Substitutions in an antibody against the PTS system fructose-specific IIB component

The target is the PTS system fructose-specific IIB component from Bacillota: MKILAVTSCPAGVAHTFMAAEAIEKAAKNAGVAIKVETQGALGIENRIGPDDIKGAAAVVLTNDIPIRERERFNSLKIFNVSSTAMIKSAPKIIEAIEEKI

The starting antibody Fv, numbered sequentially along each chain, is: VH: EVQLVQSGAEVKKPGASVKVSCKASGFIIAFFQIHWVRQRPGQGLEWIGWIMPADSETMFDPKFQGKARITVDASISTAYLELSRLRSDDTAVYYCSRGPLRYWGQGTLVTVSS VL: AVVMTQTPLSLPVTLGQPASISCKSSQSLVDDNGIAYLNWFQQRPGQSPKRLIYLNSNRASGVPDRFSGSGSGTDFTLKISRVEAEDLGVYYCWQYKDSVRTFGQGTKLEIK

Folding the sequences together gives this model.
Amino acid sequence: MKILAVTSCPAGVAHTFMAAEAIEKAAKNAGVAIKVETQGALGIENRIGPDDIKGAAAVVLTNDIPIRERERFNSLKIFNVSSTAMIKSAPKIIEAIEEKI
Amino acid sequence: EVQLVQSGAEVKKPGASVKVSCKASGFIIAFFQIHWVRQRPGQGLEWIGWIMPADSETMFDPKFQGKARITVDASISTAYLELSRLRSDDTAVYYCSRGPLRYWGQGTLVTVSS
Amino acid sequence: AVVMTQTPLSLPVTLGQPASISCKSSQSLVDDNGIAYLNWFQQRPGQSPKRLIYLNSNRASGVPDRFSGSGSGTDFTLKISRVEAEDLGVYYCWQYKDSVRTFGQGTKLEIK
């Protein structure tokens, strides 16, 4: 049961990567596998593909701006959080997801 | 539902090795750290270490480094704790657990006596 | 390694009365965002441990609301507002801020 995340933030490239780093670290500390895609000025990095979705239980999306290609996740349970919440409260987000799956 | 079912009690002589199994069901073991915890008779809990099966990364409390080995066979959803060069003070119940100790196995008593 | 010190080691209580257990760490368990990497566990006699509180102050699923965790920095407290017979057993704090995870010694809750 893998978690997916997508970060995209209007505050710029650094904020997008800070959110990605925070959720990756929180998942690692909680002992849960995660894959994080970033969507920024350089395009989509670490793209989530069909094999990742097949093995996933849930996806966490930043909701500050619409993420691109959101329809990929229509079969998954979707959690929407702000990029600021992901940066500040990633461990609580991981725990909340595990409670609901 | 998430379950961790451990192998049965073992009796060993000093100097022997033991391999305790922990079979996971209700989740894909490859995506979760599996931890091992020891409890000696009448004593508290001691964290041994974990494995992340996806990359085979491990972490141990230094006092178990070289004593304990943690492995996973994901094809049968089973984690293992191997203890080598057993001594009488290795007599304990050994627990497996998932994540930050969210789910626990039933424990396996390992008795080391001559 | 982070040393976790629990007090008291034995806590005799009267049913229906409150109980309070202290856990102190040799290093801060709180990150730059205020998240405390401390869990509390309950072990009833003859049973496996069970997670009660995660990240200092959040009750695990199915845990009664008479249990609460609080604290920050190096000082943490588990409180039981009204002790019931089913609460008897040993309580452990556990930290995972450091890569080497460590438990406190345990506090045995027993009827006076």

Every structure and outcome here is predicted, and none comes from a binding measurement.

(1) Light-chain R101E reverses the charge of a CDR-L3 residue that grazes target N29. The variant ranks lower than the template, meaning the best design so far, which stays in place until a variant beats it. The glutamate finds no lasting contact, suggesting that the arginine's charge or reach contributes even from the periphery.

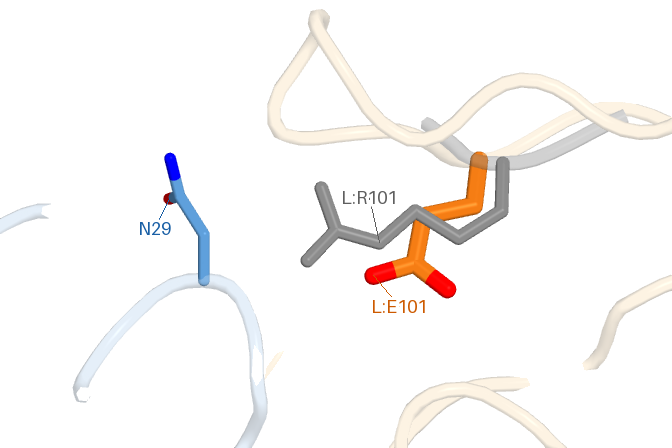
Light-chain R101E beside target N29, with the old side chain gray, the new one orange and target residues blue. Here and below, any dashes link polar atoms that lie close in one sampled model; the text follows the consensus of the predictions, so the two can differ.

(2) Heavy-chain R102N + light-chain R101Y replaces that same arginine and another in CDR-H3, which forms salt bridges with target E95, E98 and E99. The predicted loss is large. The complex can no longer be modelled reliably. Removing a positive charge from this acidic patch is a plausible cause, though the two effects cannot be separated.

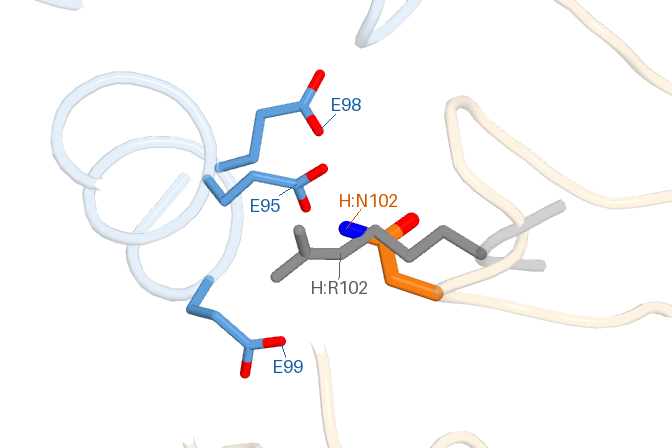
Heavy-chain R102N with target E95, E98 and E99.

(3) Heavy-chain I28L + light-chain L55E alters an isoleucine that brushes target M1 and a CDR-L2 leucine resting on target P91 and K92. The pair comes out far behind in the prediction. There is no dependable pose to inspect, but a new carboxylate near target E95 seems a likelier culprit than the conservative heavy-chain change.

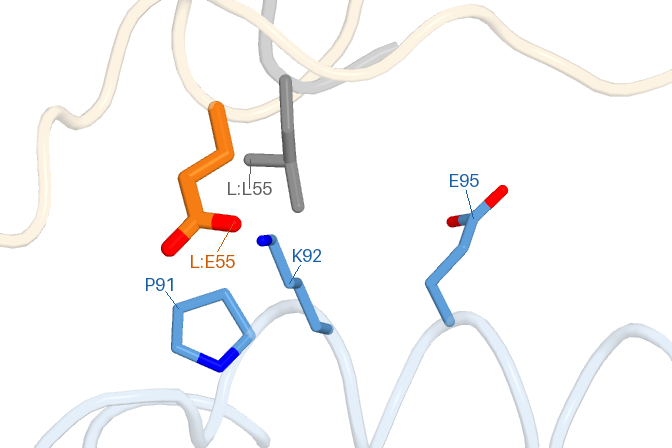
Light-chain L55E with target P91, K92 and E95.

(4) Light-chain Y54D replaces a framework tyrosine lying against target E95. The modelled interface deteriorates. The aspartate sits close to E95 and probably repels it. Light-chain N58 gains a hydrogen bond to that glutamate, while heavy-chain R102 loses its salt bridges to target E95 and E98.

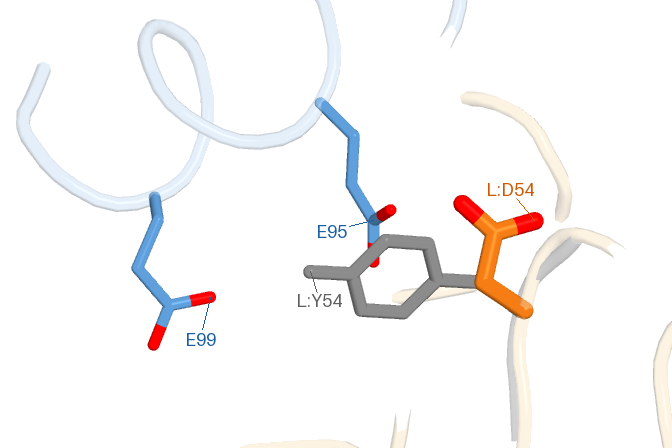
Light-chain Y54D with target E95 and E99.

(5) Light-chain N33D puts a negative charge on a CDR-L1 residue that touches target K88. This variant ranks far lower. Its placement on the target is uncertain, so contacts do not explain the result. A nearby lysine is evidently no guarantee that an acid will help.

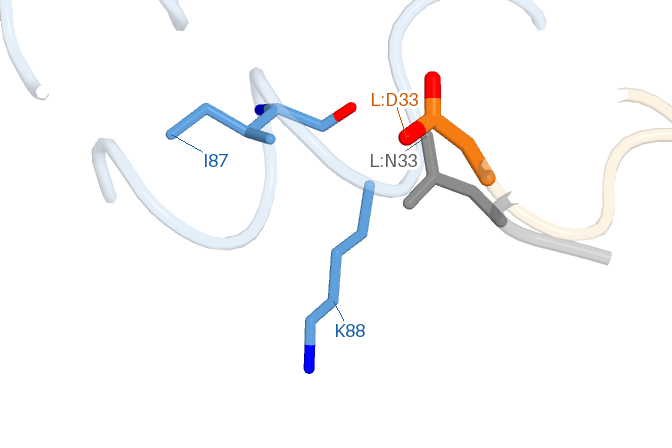
Light-chain N33D, overlaid on the template's pose, with target I87 and K88.

(6) Heavy-chain R102E reverses the charge of the arginine that bridges to target E95, E98 and E99. A large predicted loss follows, and no reliable pose emerges. Repulsion from the glutamates is likely, and both variants lacking this arginine point to a need for positive charge here.

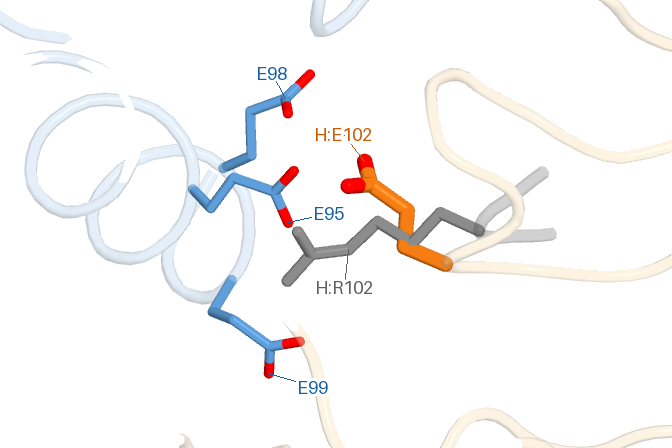
Heavy-chain R102E with target E95, E98 and E99.

(7) Light-chain L55R swaps the leucine on target P91 and K92 for a long, basic side chain. It is far inferior by the score. The arginine bridges to target E95 but gives up the leucine's packing, and heavy-chain R102 loses its bridges to target E95 and E98. Compact, nonpolar contact may matter more here than an ion pair.

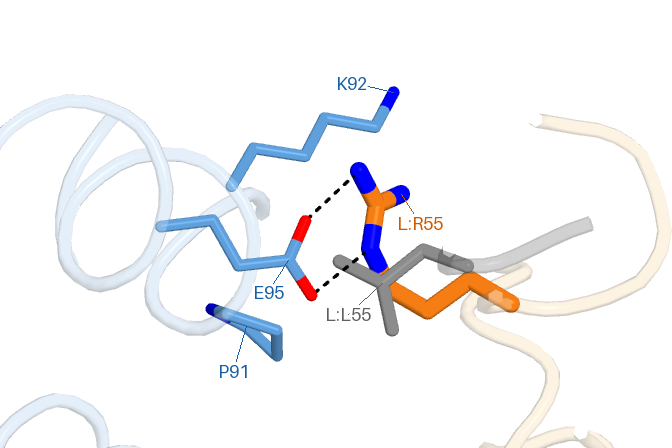
Light-chain L55R with target P91, K92 and E95.

(8) Heavy-chain G99E adds an acidic side chain to a CDR-H3 glycine that just reaches target A30. The variant falls far behind in the prediction and has no trustworthy pose. One possible reason is that the carboxylate would approach the target's acidic patch.

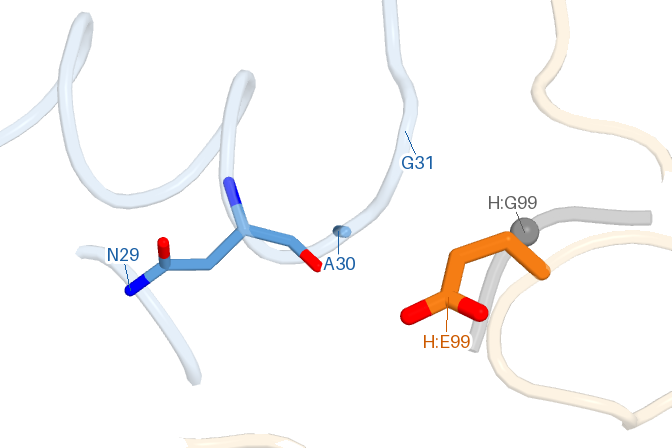
Heavy-chain G99E with target N29, A30 and G31.

(9) Heavy-chain R98I replaces the CDR-H3 arginine paired with target E98. The modelled interface deteriorates sharply. Isoleucine, shorter and uncharged, keeps no steady contact with the target, so the missing salt bridge probably accounts for the drop.

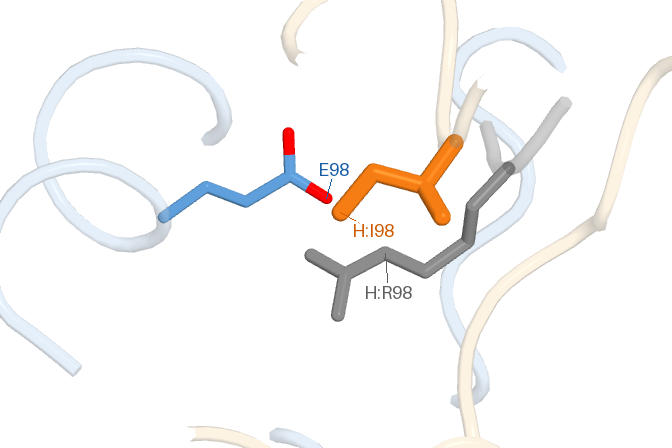
Heavy-chain R98I with target E98.

(10) Heavy-chain G99Y puts an aromatic ring on the glycine beside target A30. It ranks far below the template. The predicted pose is unreliable, perhaps because a broad, rigid ring is hard to accommodate at this point in the loop.

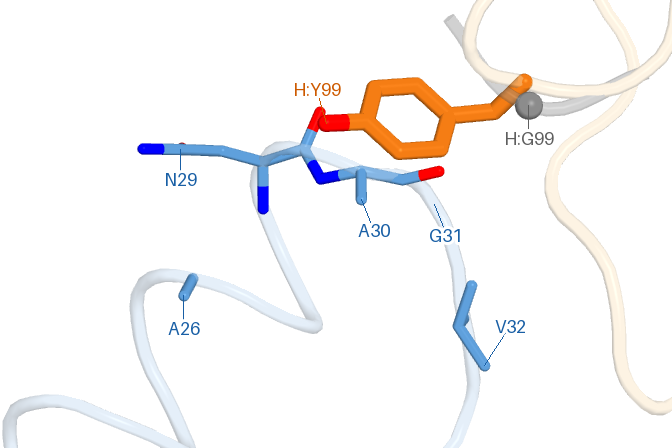
Heavy-chain G99Y, overlaid on the template's pose, with target A26, N29, A30, G31 and V32.

(11) Heavy-chain Q33T + P100T changes a CDR-H1 glutamine that shares a backbone hydrogen bond with target G31 and a CDR-H3 proline resting on target A30. The result is a predicted gain, and this variant becomes the template. Both threonines preserve those contacts, and heavy-chain T100 adds a hydrogen bond to target E95, although heavy-chain R102 loses its bridges to target E95 and E98. The new bond may explain the gain, but neither substitution is tested alone.

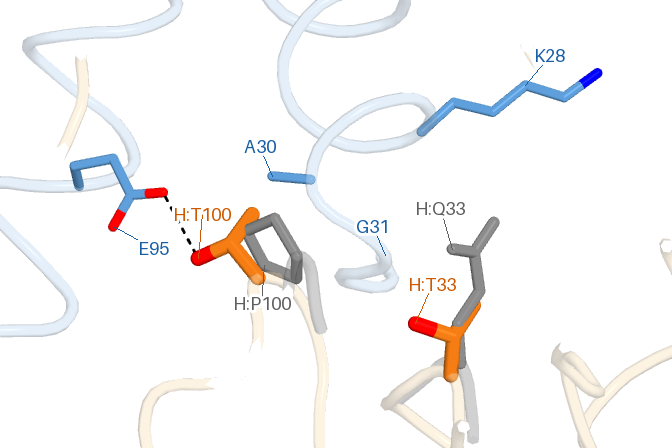
Heavy-chain Q33T + P100T with target K28, A30, G31 and E95.

(12) Heavy-chain F31D replaces a CDR-H1 phenylalanine that lies against target M1, K2 and A33 and pairs with the A33 backbone. The variant ranks higher and is carried forward. Aspartate retains these contacts and adds hydrogen bonds to the backbone of target M1 and K2. A small acid plausibly suits this positively charged end of the target better than a hydrophobic ring.

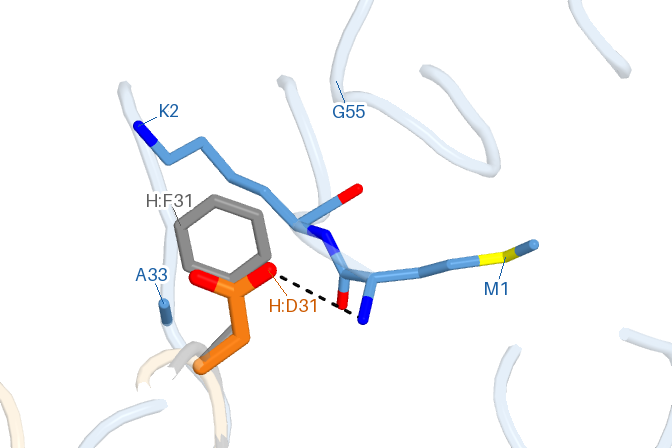
Heavy-chain F31D with target M1, K2, A33 and G55.

(13) Heavy-chain D31N + light-chain R101H neutralizes that aspartate and replaces the arginine that now hydrogen-bonds to target N29. By the score, the pair is far inferior. Asparagine keeps the packing but loses the bonds to target M1 and K2, histidine makes no stable contact, and light-chain Y96 loses a hydrogen bond to target E95. Either substitution, or both, could be responsible.

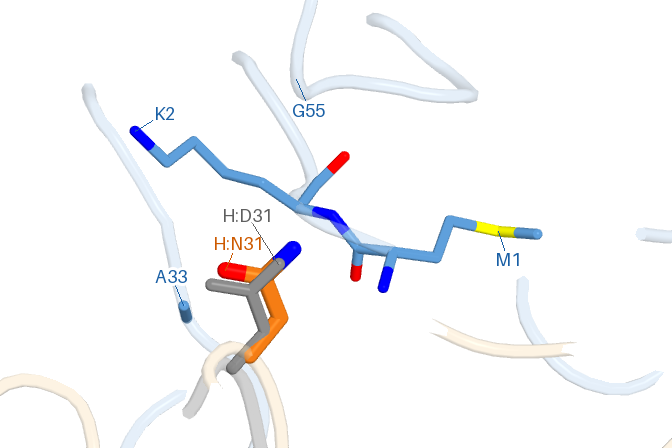
Heavy-chain D31N with target M1, K2, A33 and G55.

(14) Heavy-chain G99R replaces the glycine skimming target A30 and G31. It ranks about level with the template, so glycine stays. The arginine bonds to the backbone of target A30 and bridges to target E95 and E98, while light-chain Y96 loses contact with target N29 and E95. These changes may cancel out. The position can therefore hold a large side chain, apparently if it is flexible and positive.

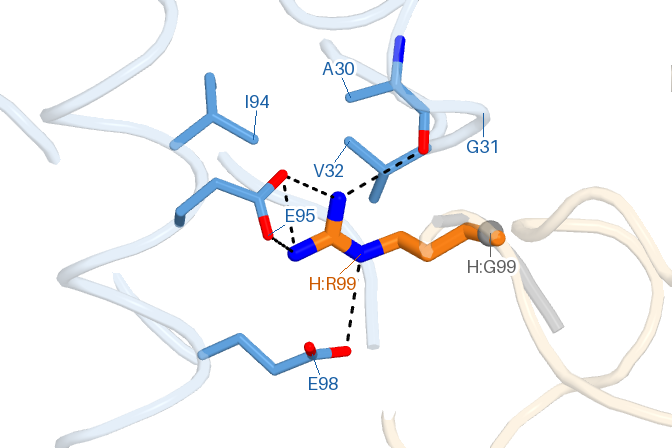
Heavy-chain G99R with target A30, G31, E95 and E98.

(15) Heavy-chain T100Y enlarges the threonine that touches target A30 and hydrogen-bonds to target E95. The prediction shows a large loss, with no credible pose. Since proline and threonine both fit, the space between the target's helices is probably too tight for tyrosine.

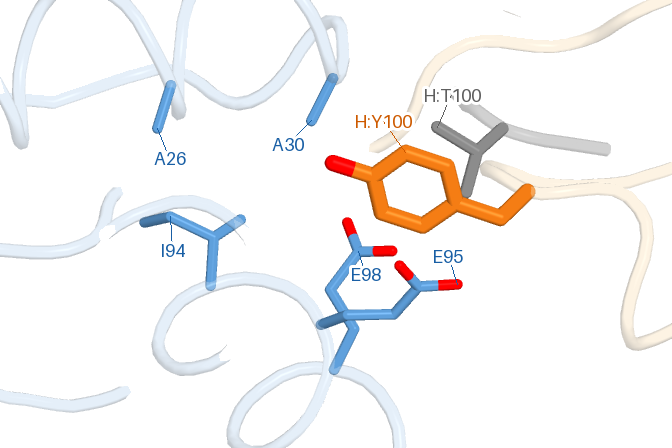
Heavy-chain T100Y with target A26, A30, I94, E95 and E98.

(16) Heavy-chain F32Y adds a hydroxyl to the CDR-H1 ring touching target M1 and V32. The modelled interface improves, and the substitution joins the template. Tyrosine lies against target K2, V32 and E98 and hydrogen-bonds to E98. The benefit likely comes from gaining a polar partner while keeping aromatic packing.

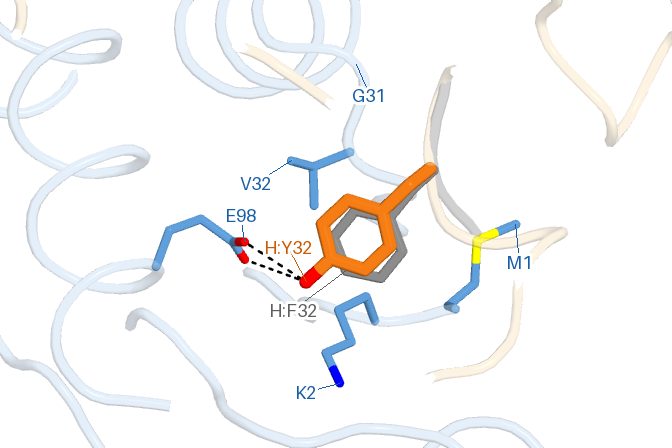
Heavy-chain F32Y with target M1, K2, V32 and E98.

(17) Light-chain L55R is tried on this updated template, where the leucine contacts target P91, K92 and E95. It comes out far behind in the prediction. Arginine again bridges to target E95 and leaves P91, while heavy-chain T100 and light-chain R51 lose their bonds to that glutamate. On both templates, it seems to compete for a partner that is already engaged.

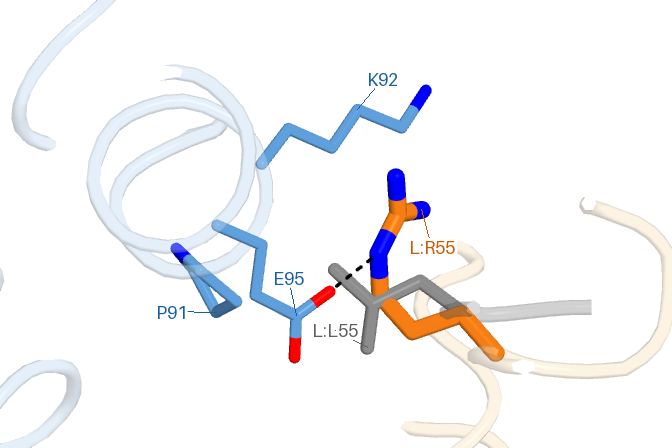
Light-chain L55R with target P91, K92 and E95.

The best design carries heavy-chain F31D + F32Y + Q33T + P100T and ranks far higher than the start, with a confidently predicted interface: VH: EVQLVQSGAEVKKPGASVKVSCKASGFIIADYTIHWVRQRPGQGLEWIGWIMPADSETMFDPKFQGKARITVDASISTAYLELSRLRSDDTAVYYCSRGTLRYWGQGTLVTVSS VL: AVVMTQTPLSLPVTLGQPASISCKSSQSLVDDNGIAYLNWFQQRPGQSPKRLIYLNSNRASGVPDRFSGSGSGTDFTLKISRVEAEDLGVYYCWQYKDSVRTFGQGTKLEIK

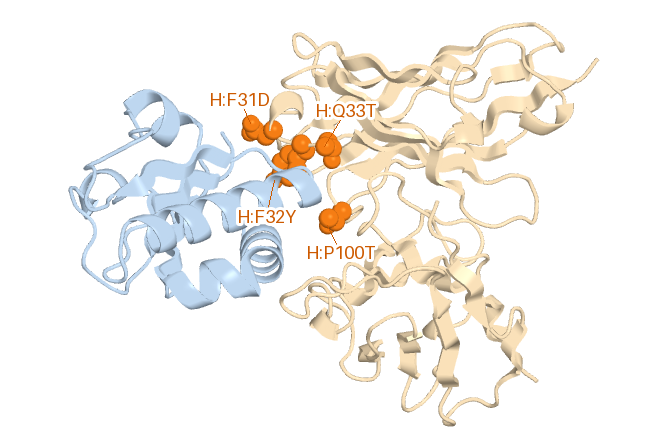
The whole final complex, with the target pale blue, the binder pale orange and side chains that differ from the start as orange spheres.

The predictions favor a binder that meets target E95, E98 and E99 with positive charges and hydrogen-bond donors. That means arginines at heavy-chain 98 and 102 and light-chain 51, tyrosine at heavy-chain 32, and a small polar residue such as threonine at heavy-chain 100. Heavy-chain 31 and 33 hold target A33 and G31 through backbone hydrogen bonds. Aspartate is favored at heavy-chain 31, although its extra bonds to target M1 and K2 do not persist in the final model. In the light chain, the predictions favor keeping L55 against target P91 and K92, Y54 against target E95, N33 beside target K88, and R101 on target N29.

They disfavor acids near the target's glutamates or at light-chain 33 and 101, tyrosine at heavy-chain 99 or 100, and arginine at light-chain 55. Added salt bridges bring no predicted gain here when they displace existing contacts.